The target was the spore protease YyaC from Paenibacillus.

Target sequence: MGYKKQKEARTLAIREQESRKRKKRDASGLIFFFREIASQHPPEQITFLCIGTDRSTGDALGPLTGSQLLEQGFPHVSGTMPSPCDADNLEARIAEIPAGQIVIAVDACLGPPASLGYFLTADEPLRPAQSVGLNLPAVGHYSLAAIVDVYGPRPYRTLQSTPLHRVMVMAKQIALAAAAGFGMETGKAFQD

Starting minibinder sequence: VDVTVEVDPDDPDYRFAMLEAPDDDGDLWTLVVQYDPDDGRYSLEVHDGDGDLRDFYVEDLDDDDGDADEVFELVLELAEELLLELIEEAEEER

This is the structural model for those sequences.
Amino acid sequence: MGYKKQKEARTLAIREQESRKRKKRDASGLIFFFREIASQHPPEQITFLCIGTDRSTGDALGPLTGSQLLEQGFPHVSGTMPSPCDADNLEARIAEIPAGQIVIAVDACLGPPASLGYFLTADEPLRPAQSVGLNLPAVGHYSLAAIVDVYGPRPYRTLQSTPLHRVMVMAKQIALAAAAGFGMETGKAFQD
Amino acid sequence: VDVTVEVDPDDPDYRFAMLEAPDDDGDLWTLVVQYDPDDGRYSLEVHDGDGDLRDFYVEDLDDDDGDADEVFELVLELAEELLLELIEEAEEER
């Protein structure tokens, strides 16, 4: 008798999270994303906050990208393979960013099969480690999430076994796109 | 609408579903439903025909602790309605 009333008494509402509207891009689109940022800010004003850990193949996207950004000559990068920016130290790493820096947060995420290997960008803060179900504070002025694997019932478990080669390719794509967008070239020294 | 439901046998309280439907151009739209029991709320991610993402969440307006399976079924019904409504809106804007 009461079972039908309980089901019918349930009222659910759908709300949109307006601040999380994100655009899918391929590697060429990342160059455009970085070029737009570079039009307003020199690379010295940019801090890349590359979130992840070397203890998970999927979450290694952040620190792999951070290490390659340093190789491209970016002066302010937090989160690299020798020194990952993970959930244990994220708040301290954010607090170390000098006032006035423009933060670009970089993280891995999951997506539907058709979006595997693409990137999601936004001019909005990124909630770090969201793909693994952690609830950390939003960070960044800009965000970039690499879709390193396909959605499943436990994103944390999926990211632990994500193929490392794909993660390495995508990290390289981000670092090269950033270098192209900001004009970071090895030839700078010989041309001045 | 093509609906896929998966359960991780190691964490059966976690809920996951993926809804897929094409628009009039044949581009696939995807809505991902997730429930993390630590977060306590359903999240809905809509990937439109271009792959751009809009995020939604489900708010339970009742104070009843009802059956988790019944809530999940209701969320799936609402998710399908949302997906189809968003596709129709996008097609009307063309």

Every structure and outcome described here came from computational prediction, and none was measured in a laboratory.

The first variant carried D55W, in the binder's fifth strand. D55 lay against target Q17, shared a backbone hydrogen bond with it, and formed salt bridges with target R20 and R22. With D55W in place, the binder was predicted to underperform its parent, the starting design. Tryptophan preserved the contacts with Q17 but could not pair with the arginines. Losing that charge match probably outweighed the salt bridges that appeared elsewhere.

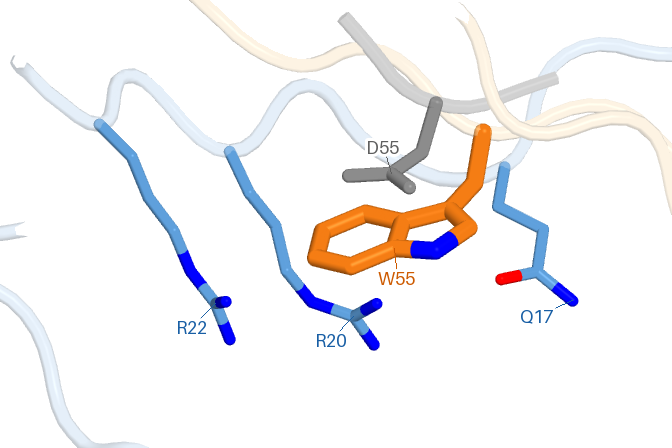
D55W beside target Q17, R20 and R22, with the old side chain in gray, the new one in orange and target residues in blue. In every panel, a dashed line is a polar contact in that particular model; the description keeps to bonds found in a majority of the models.

L82F changed a leucine in the binder's first helix that rested on target I14. Benchmarked against the parent, this variant ranked higher for predicted binding. Phenylalanine retained I14 and also reached target Y3, suggesting that the larger ring bridged hydrophobic surfaces that leucine could not span. The L82F variant became the parent.

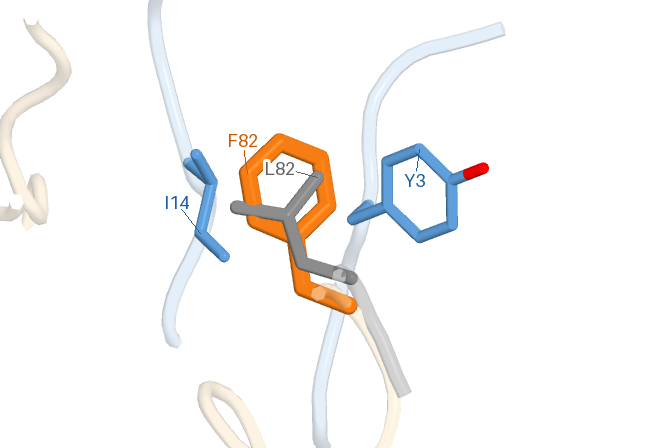
L82F with target Y3 and I14.

D65P replaced a binder loop aspartate that only grazed target R10. The computed consequence for complex formation was a loss, and the substitution was dropped. Proline made equally little contact with R10, but binder D52 lost its hold on target K23 and K24. Proline may have constrained the loop unfavorably, although the local contacts did not explain the result.

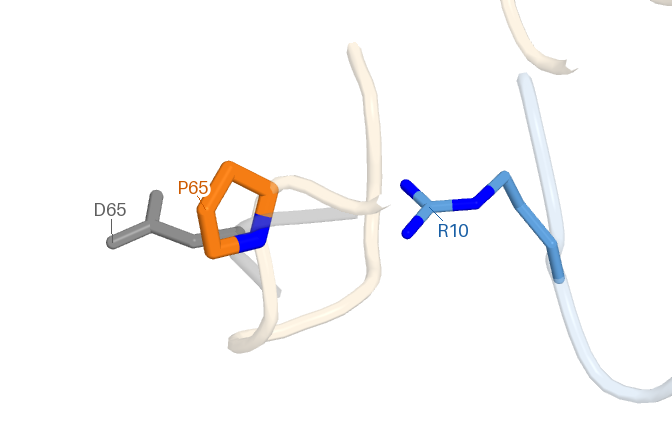
D65P near target R10.

D8R+D10G+G66Q altered three loop positions in the binder. D8 had formed a salt bridge with target R154, whereas D10 only brushed that arginine and G66 scarcely reached target R10. In the prediction, this variant seemed to bind less strongly than the parent, which was retained. Q66 settled against R10, but R8 merely skimmed target P155, G10 made no lasting contact, and binder F16 lost target G152 and P153. Reversing a charge beside R154 was a plausible cause, though it was not tested alone.

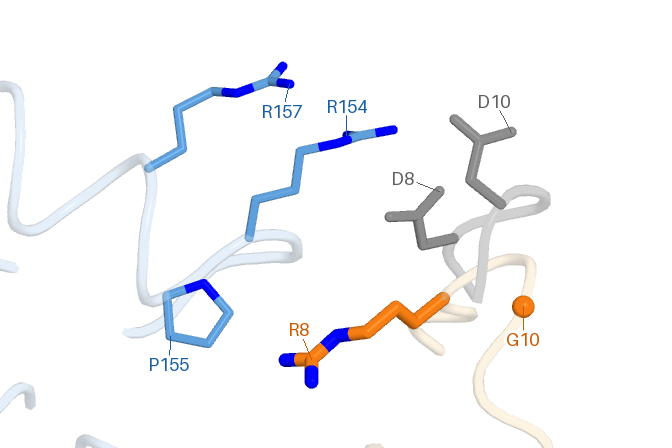
D8R+D10G with target R154, P155 and R157.

In Y14A+D39A+D62N, all three sites lay in binder loops. Y14 had only a marginal contact with target P153 and D39 had no stable partner, while D62 touched target R10 and T11 and hydrogen-bonded to the T11 backbone. Assessed against the target, the variant showed a gain in predicted affinity. Neither alanine added a contact, but N62 bonded to the backbone of both target A9 and T11, perhaps because an amide can donate hydrogen bonds as well as accept them. Elsewhere, binder H47 engaged target Y151 and binder D64 paired with R10. No single substitution could be credited, and all three passed into the new parent.

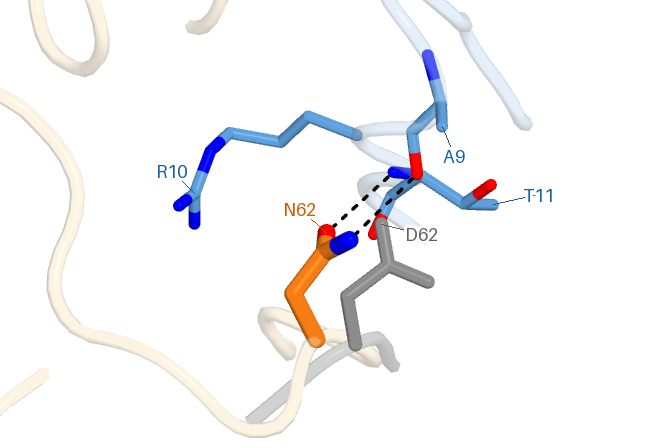
D62N with target A9, R10 and T11.

E6M+H47Y+D52E involved three binder strands. E6 had rested on target P153, and H47 on target P112 and Y151, with a hydrogen bond to the latter. D52 had contacted target K21 and K23 and bonded to the K24 backbone. When these substitutions were applied, predicted binding fell sharply, so the parent stood. The binder shifted on the target: M6 touched G152 and P153, but Y47 lost Y151, and E52 only grazed R22. The bulkier tyrosine may not have fitted where histidine had, though the shift obscured individual effects.

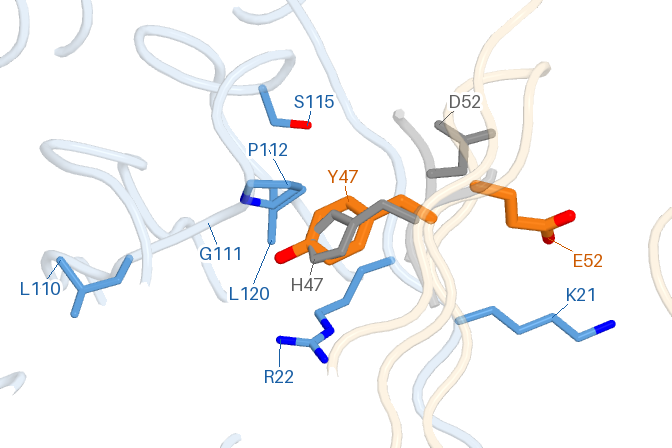
H47Y+D52E amid target residues including K21, R22, P112 and L120.

F82M exchanged the binder's helical phenylalanine, which in this parent touched target M1, Y3 and I14. With methionine in place, the binder was predicted to fall far short of the parent. M82 reached only I14, as leucine had, and binder H47 lost target Y151. Both comparisons at position 82 thus pointed to the value of a broad aromatic ring extending to Y3, and F82 was kept.

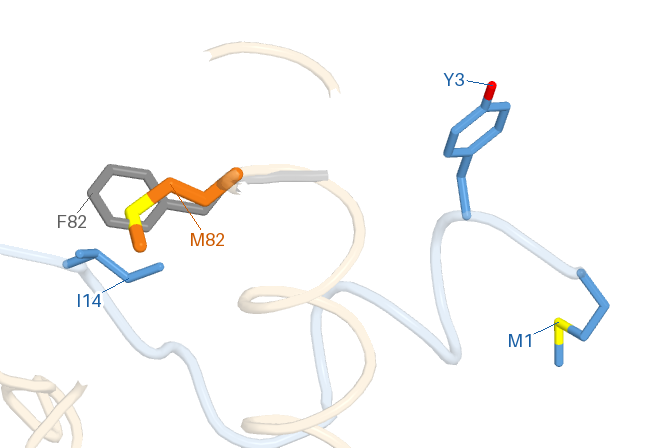
F82M with target M1, Y3 and I14.

V75Q affected a valine in the same binder helix that made only glancing contact with target L12. Set against the parent, the variant ranked far lower for predicted binding and was discarded. It could not be placed on the target with confidence, so no new contacts could be assigned. One possibility was that valine supported the packing of the binder's own helix, which a longer, polar side chain disturbed.

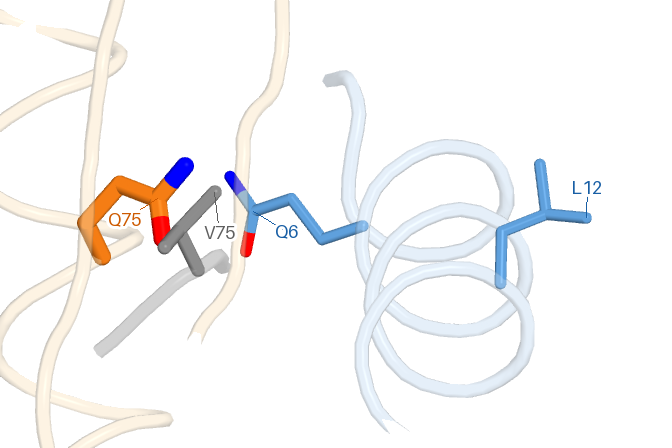
V75Q with target Q6 and L12.

The next variant was M18L+D60L+L74D. Binder M18 had leaned on target Y151, D60 had paired with target R10 and touched L12, and L74 had lain against target K7 and R10. The modelled effect on complex formation was a large loss, leaving the parent unchanged. L18 lost Y151 and only skimmed target P112 and P113, while L60 touched R10 and L12 without a salt bridge. D74 formed its own bridge to R10, so moving the acidic partner apparently could not make up for the combined changes.

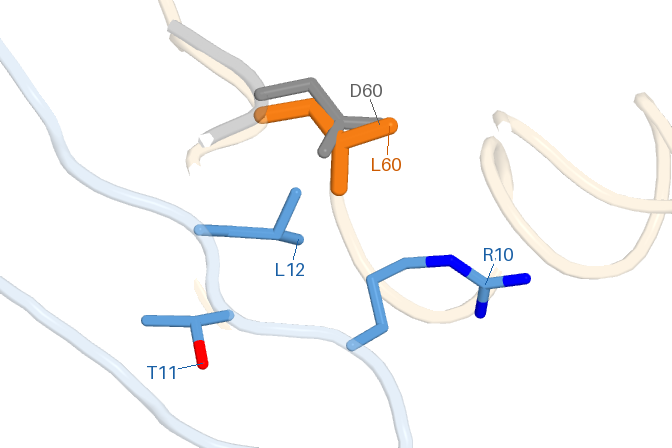
D60L with target R10, T11 and L12.

E45H replaced a glutamate in the binder's fourth strand that both touched target Y151 and hydrogen-bonded to it. As modelled, the variant seemed to bind more strongly than the parent. Histidine stayed against Y151 without the hydrogen bond, and binder M18 gained contact with target P113. A largely neutral ring may have suited this tyrosine and proline surface better than a carboxylate, which is costly to withdraw from water. E45H was carried forward.

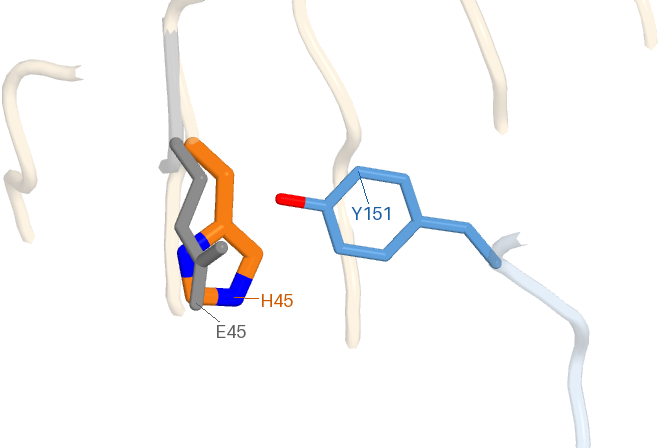
E45H beside target Y151.

D11E lengthened a binder loop residue that hardly reached target R154. Evaluated against the target, the variant showed essentially no change in predicted affinity and was not adopted. E11 formed salt bridges with target R154 and R157, while binder L61 lost contact with target K4 and A13. These changes may have cancelled, or the new ion pairs may have been too exposed to water to add much.

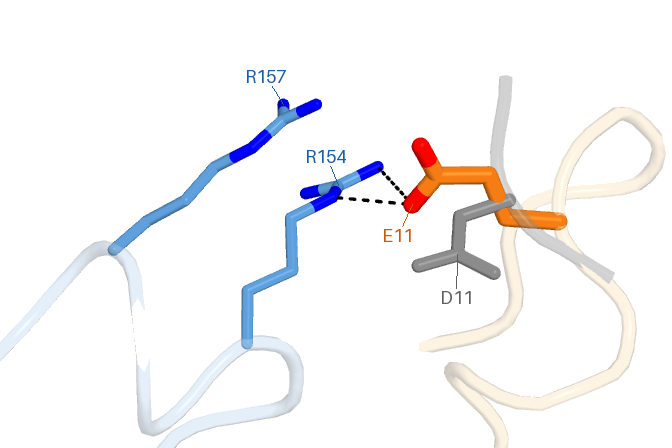
D11E with target R154 and R157.

A14Y restored the binder's original tyrosine where alanine only brushed target P153. On making this substitution, predicted binding stayed about level, and the parent kept A14. Tyrosine lay against target P153 and R154 without evident benefit. This suggested that Y14A had contributed little to the earlier gain from three substitutions.

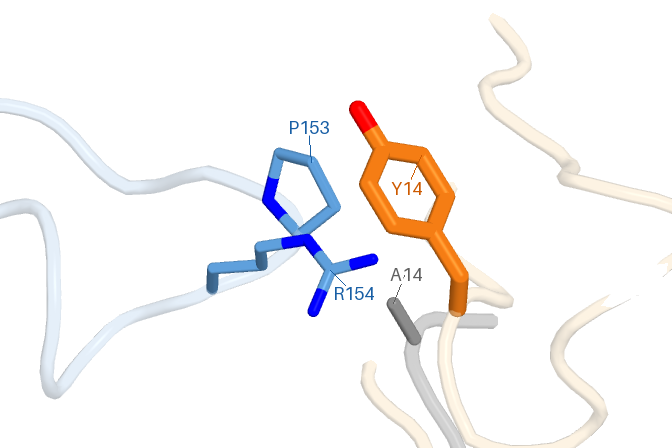
A14Y with target P153 and R154.

F16N+R41Y+D60P changed three strand residues in the binder. F16 had covered target Y151, G152 and P153, R41 had grazed target Q17, and D60 had engaged target R10 and L12. With these substitutions in place, the binder was predicted to bind far more weakly than the parent, and none was kept. N16 traded the ring's packing for a hydrogen bond to the P153 backbone, and Y41 remained peripheral. P60 lost the salt bridge, and nearby binder N62 let go of target A9 and R10. Both the missing aromatic surface and a proline in the pairing strand were likely liabilities.

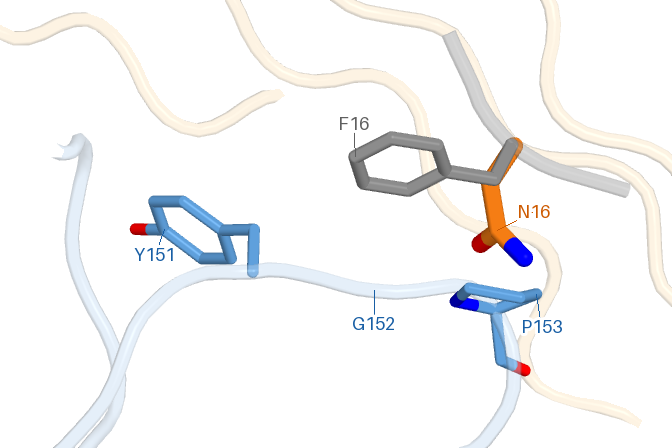
F16N with target Y151, G152 and P153.

E85D shortened a binder helix residue that rested on target Y3. Compared with the parent, the variant ranked about equally for predicted binding, and E85 remained. D85 lost Y3 and made only faint contact with target K5. The lost contact was probably dispensable, perhaps because binder L78 and F82 also covered Y3.

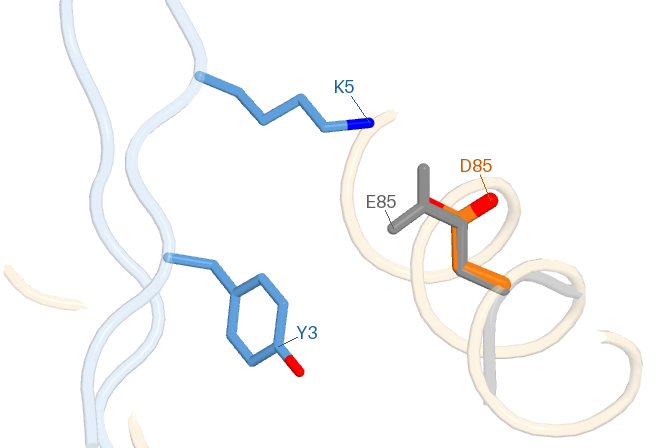
E85D with target Y3 and K5.

D52L+F56S+L78F spanned the binder's fifth strand and first helix. D52 had engaged target K21, K23 and the K24 backbone; F56 had lain across target I14, R15 and E16; and L78 had nestled among target Y3, K5, L12 and I14. The predicted result for complex formation was a large loss, and the variant was set aside. The binder moved, leaving L52 against K23 and K24, S56 with only a backbone hydrogen bond to E16, and F78 scarcely touching target K7. Shrinking one hydrophobic side chain while enlarging another probably spoiled the fit around I14, which binder L44 also lost.

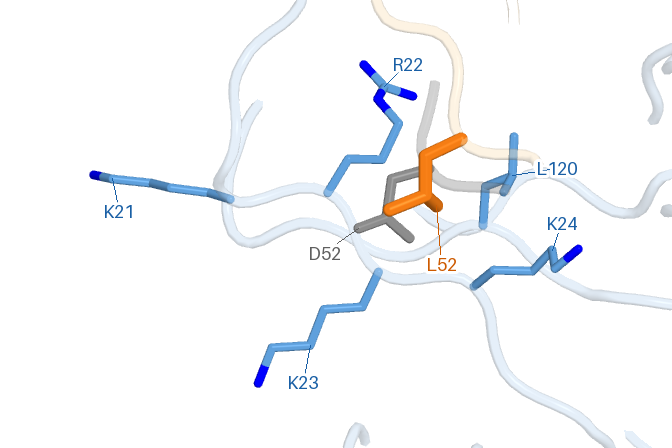
D52L with target K21, R22, K23, K24 and L120.

D52Y changed that same binder aspartate alone, with its contacts to target K21, K23 and K24. The variant was predicted to bind about as strongly as the parent, which was retained. Tyrosine still lay against K21 and K23, and a backbone hydrogen bond from binder G51 to K24 may have replaced the one D52 had made. Aspartate was therefore apparently not essential here, and its removal alone was unlikely to explain the earlier large losses.

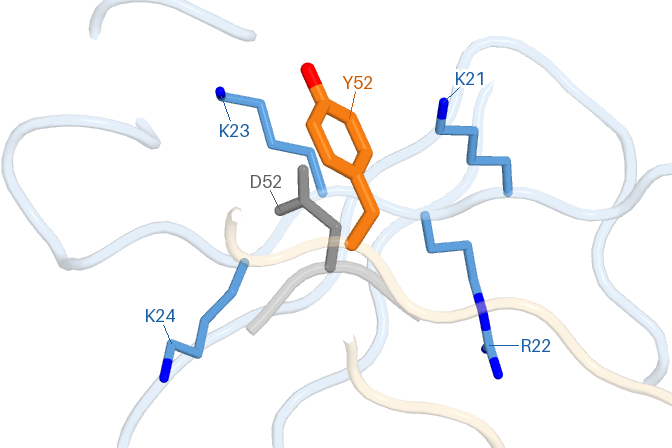
D52Y with target K21, R22, K23 and K24.

The best design overall carried Y14A+D39A+E45H+D62N+L82F. It ranked far above the starting design for predicted binding, and its interface was modelled with confidence.

Final sequence: VDVTVEVDPDDPDARFAMLEAPDDDGDLWTLVVQYDPDAGRYSLHVHDGDGDLRDFYVEDLNDDDGDADEVFELVLELAEEFLLELIEEAEEER

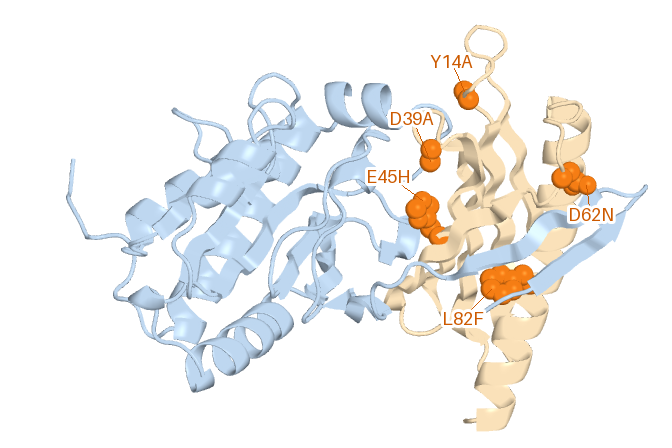
The final complex, with the target in pale blue, the binder in pale orange and the side chains of Y14A+D39A+E45H+D62N+L82F as orange spheres.

Taken together, the predictions favored a binder whose residues 53 to 61 paired backbone to backbone with the target between T11 and R22. Acidic side chains suited this arginine-rich stretch, with direct support for binder D55 and less certain support for D60. Asparagine at binder position 62 extended the hydrogen bonding, although its benefit was never isolated. Around target Y3, L12 and I14, the favored designs placed a close-fitting hydrophobic group of binder F56, L78 and F82, with phenylalanine preferred to leucine or methionine at 82. Around target Y151, they used the rings of binder F16, H45 and H47, with histidine preferred to glutamate at 45.

The predictions disfavored glutamine at binder position 75 and proline at 65, along with combinations that put proline at 60, reversed the charge at 8 or removed the aromatic rings at 16 or 56. Extra contacts from binder positions 11 and 14 brought no predicted gain, while 52 and 85 tolerated some change. What the models chiefly favored was an intact strand pairing, complementary charges along it and well-fitted rings on the neighboring hydrophobic patches.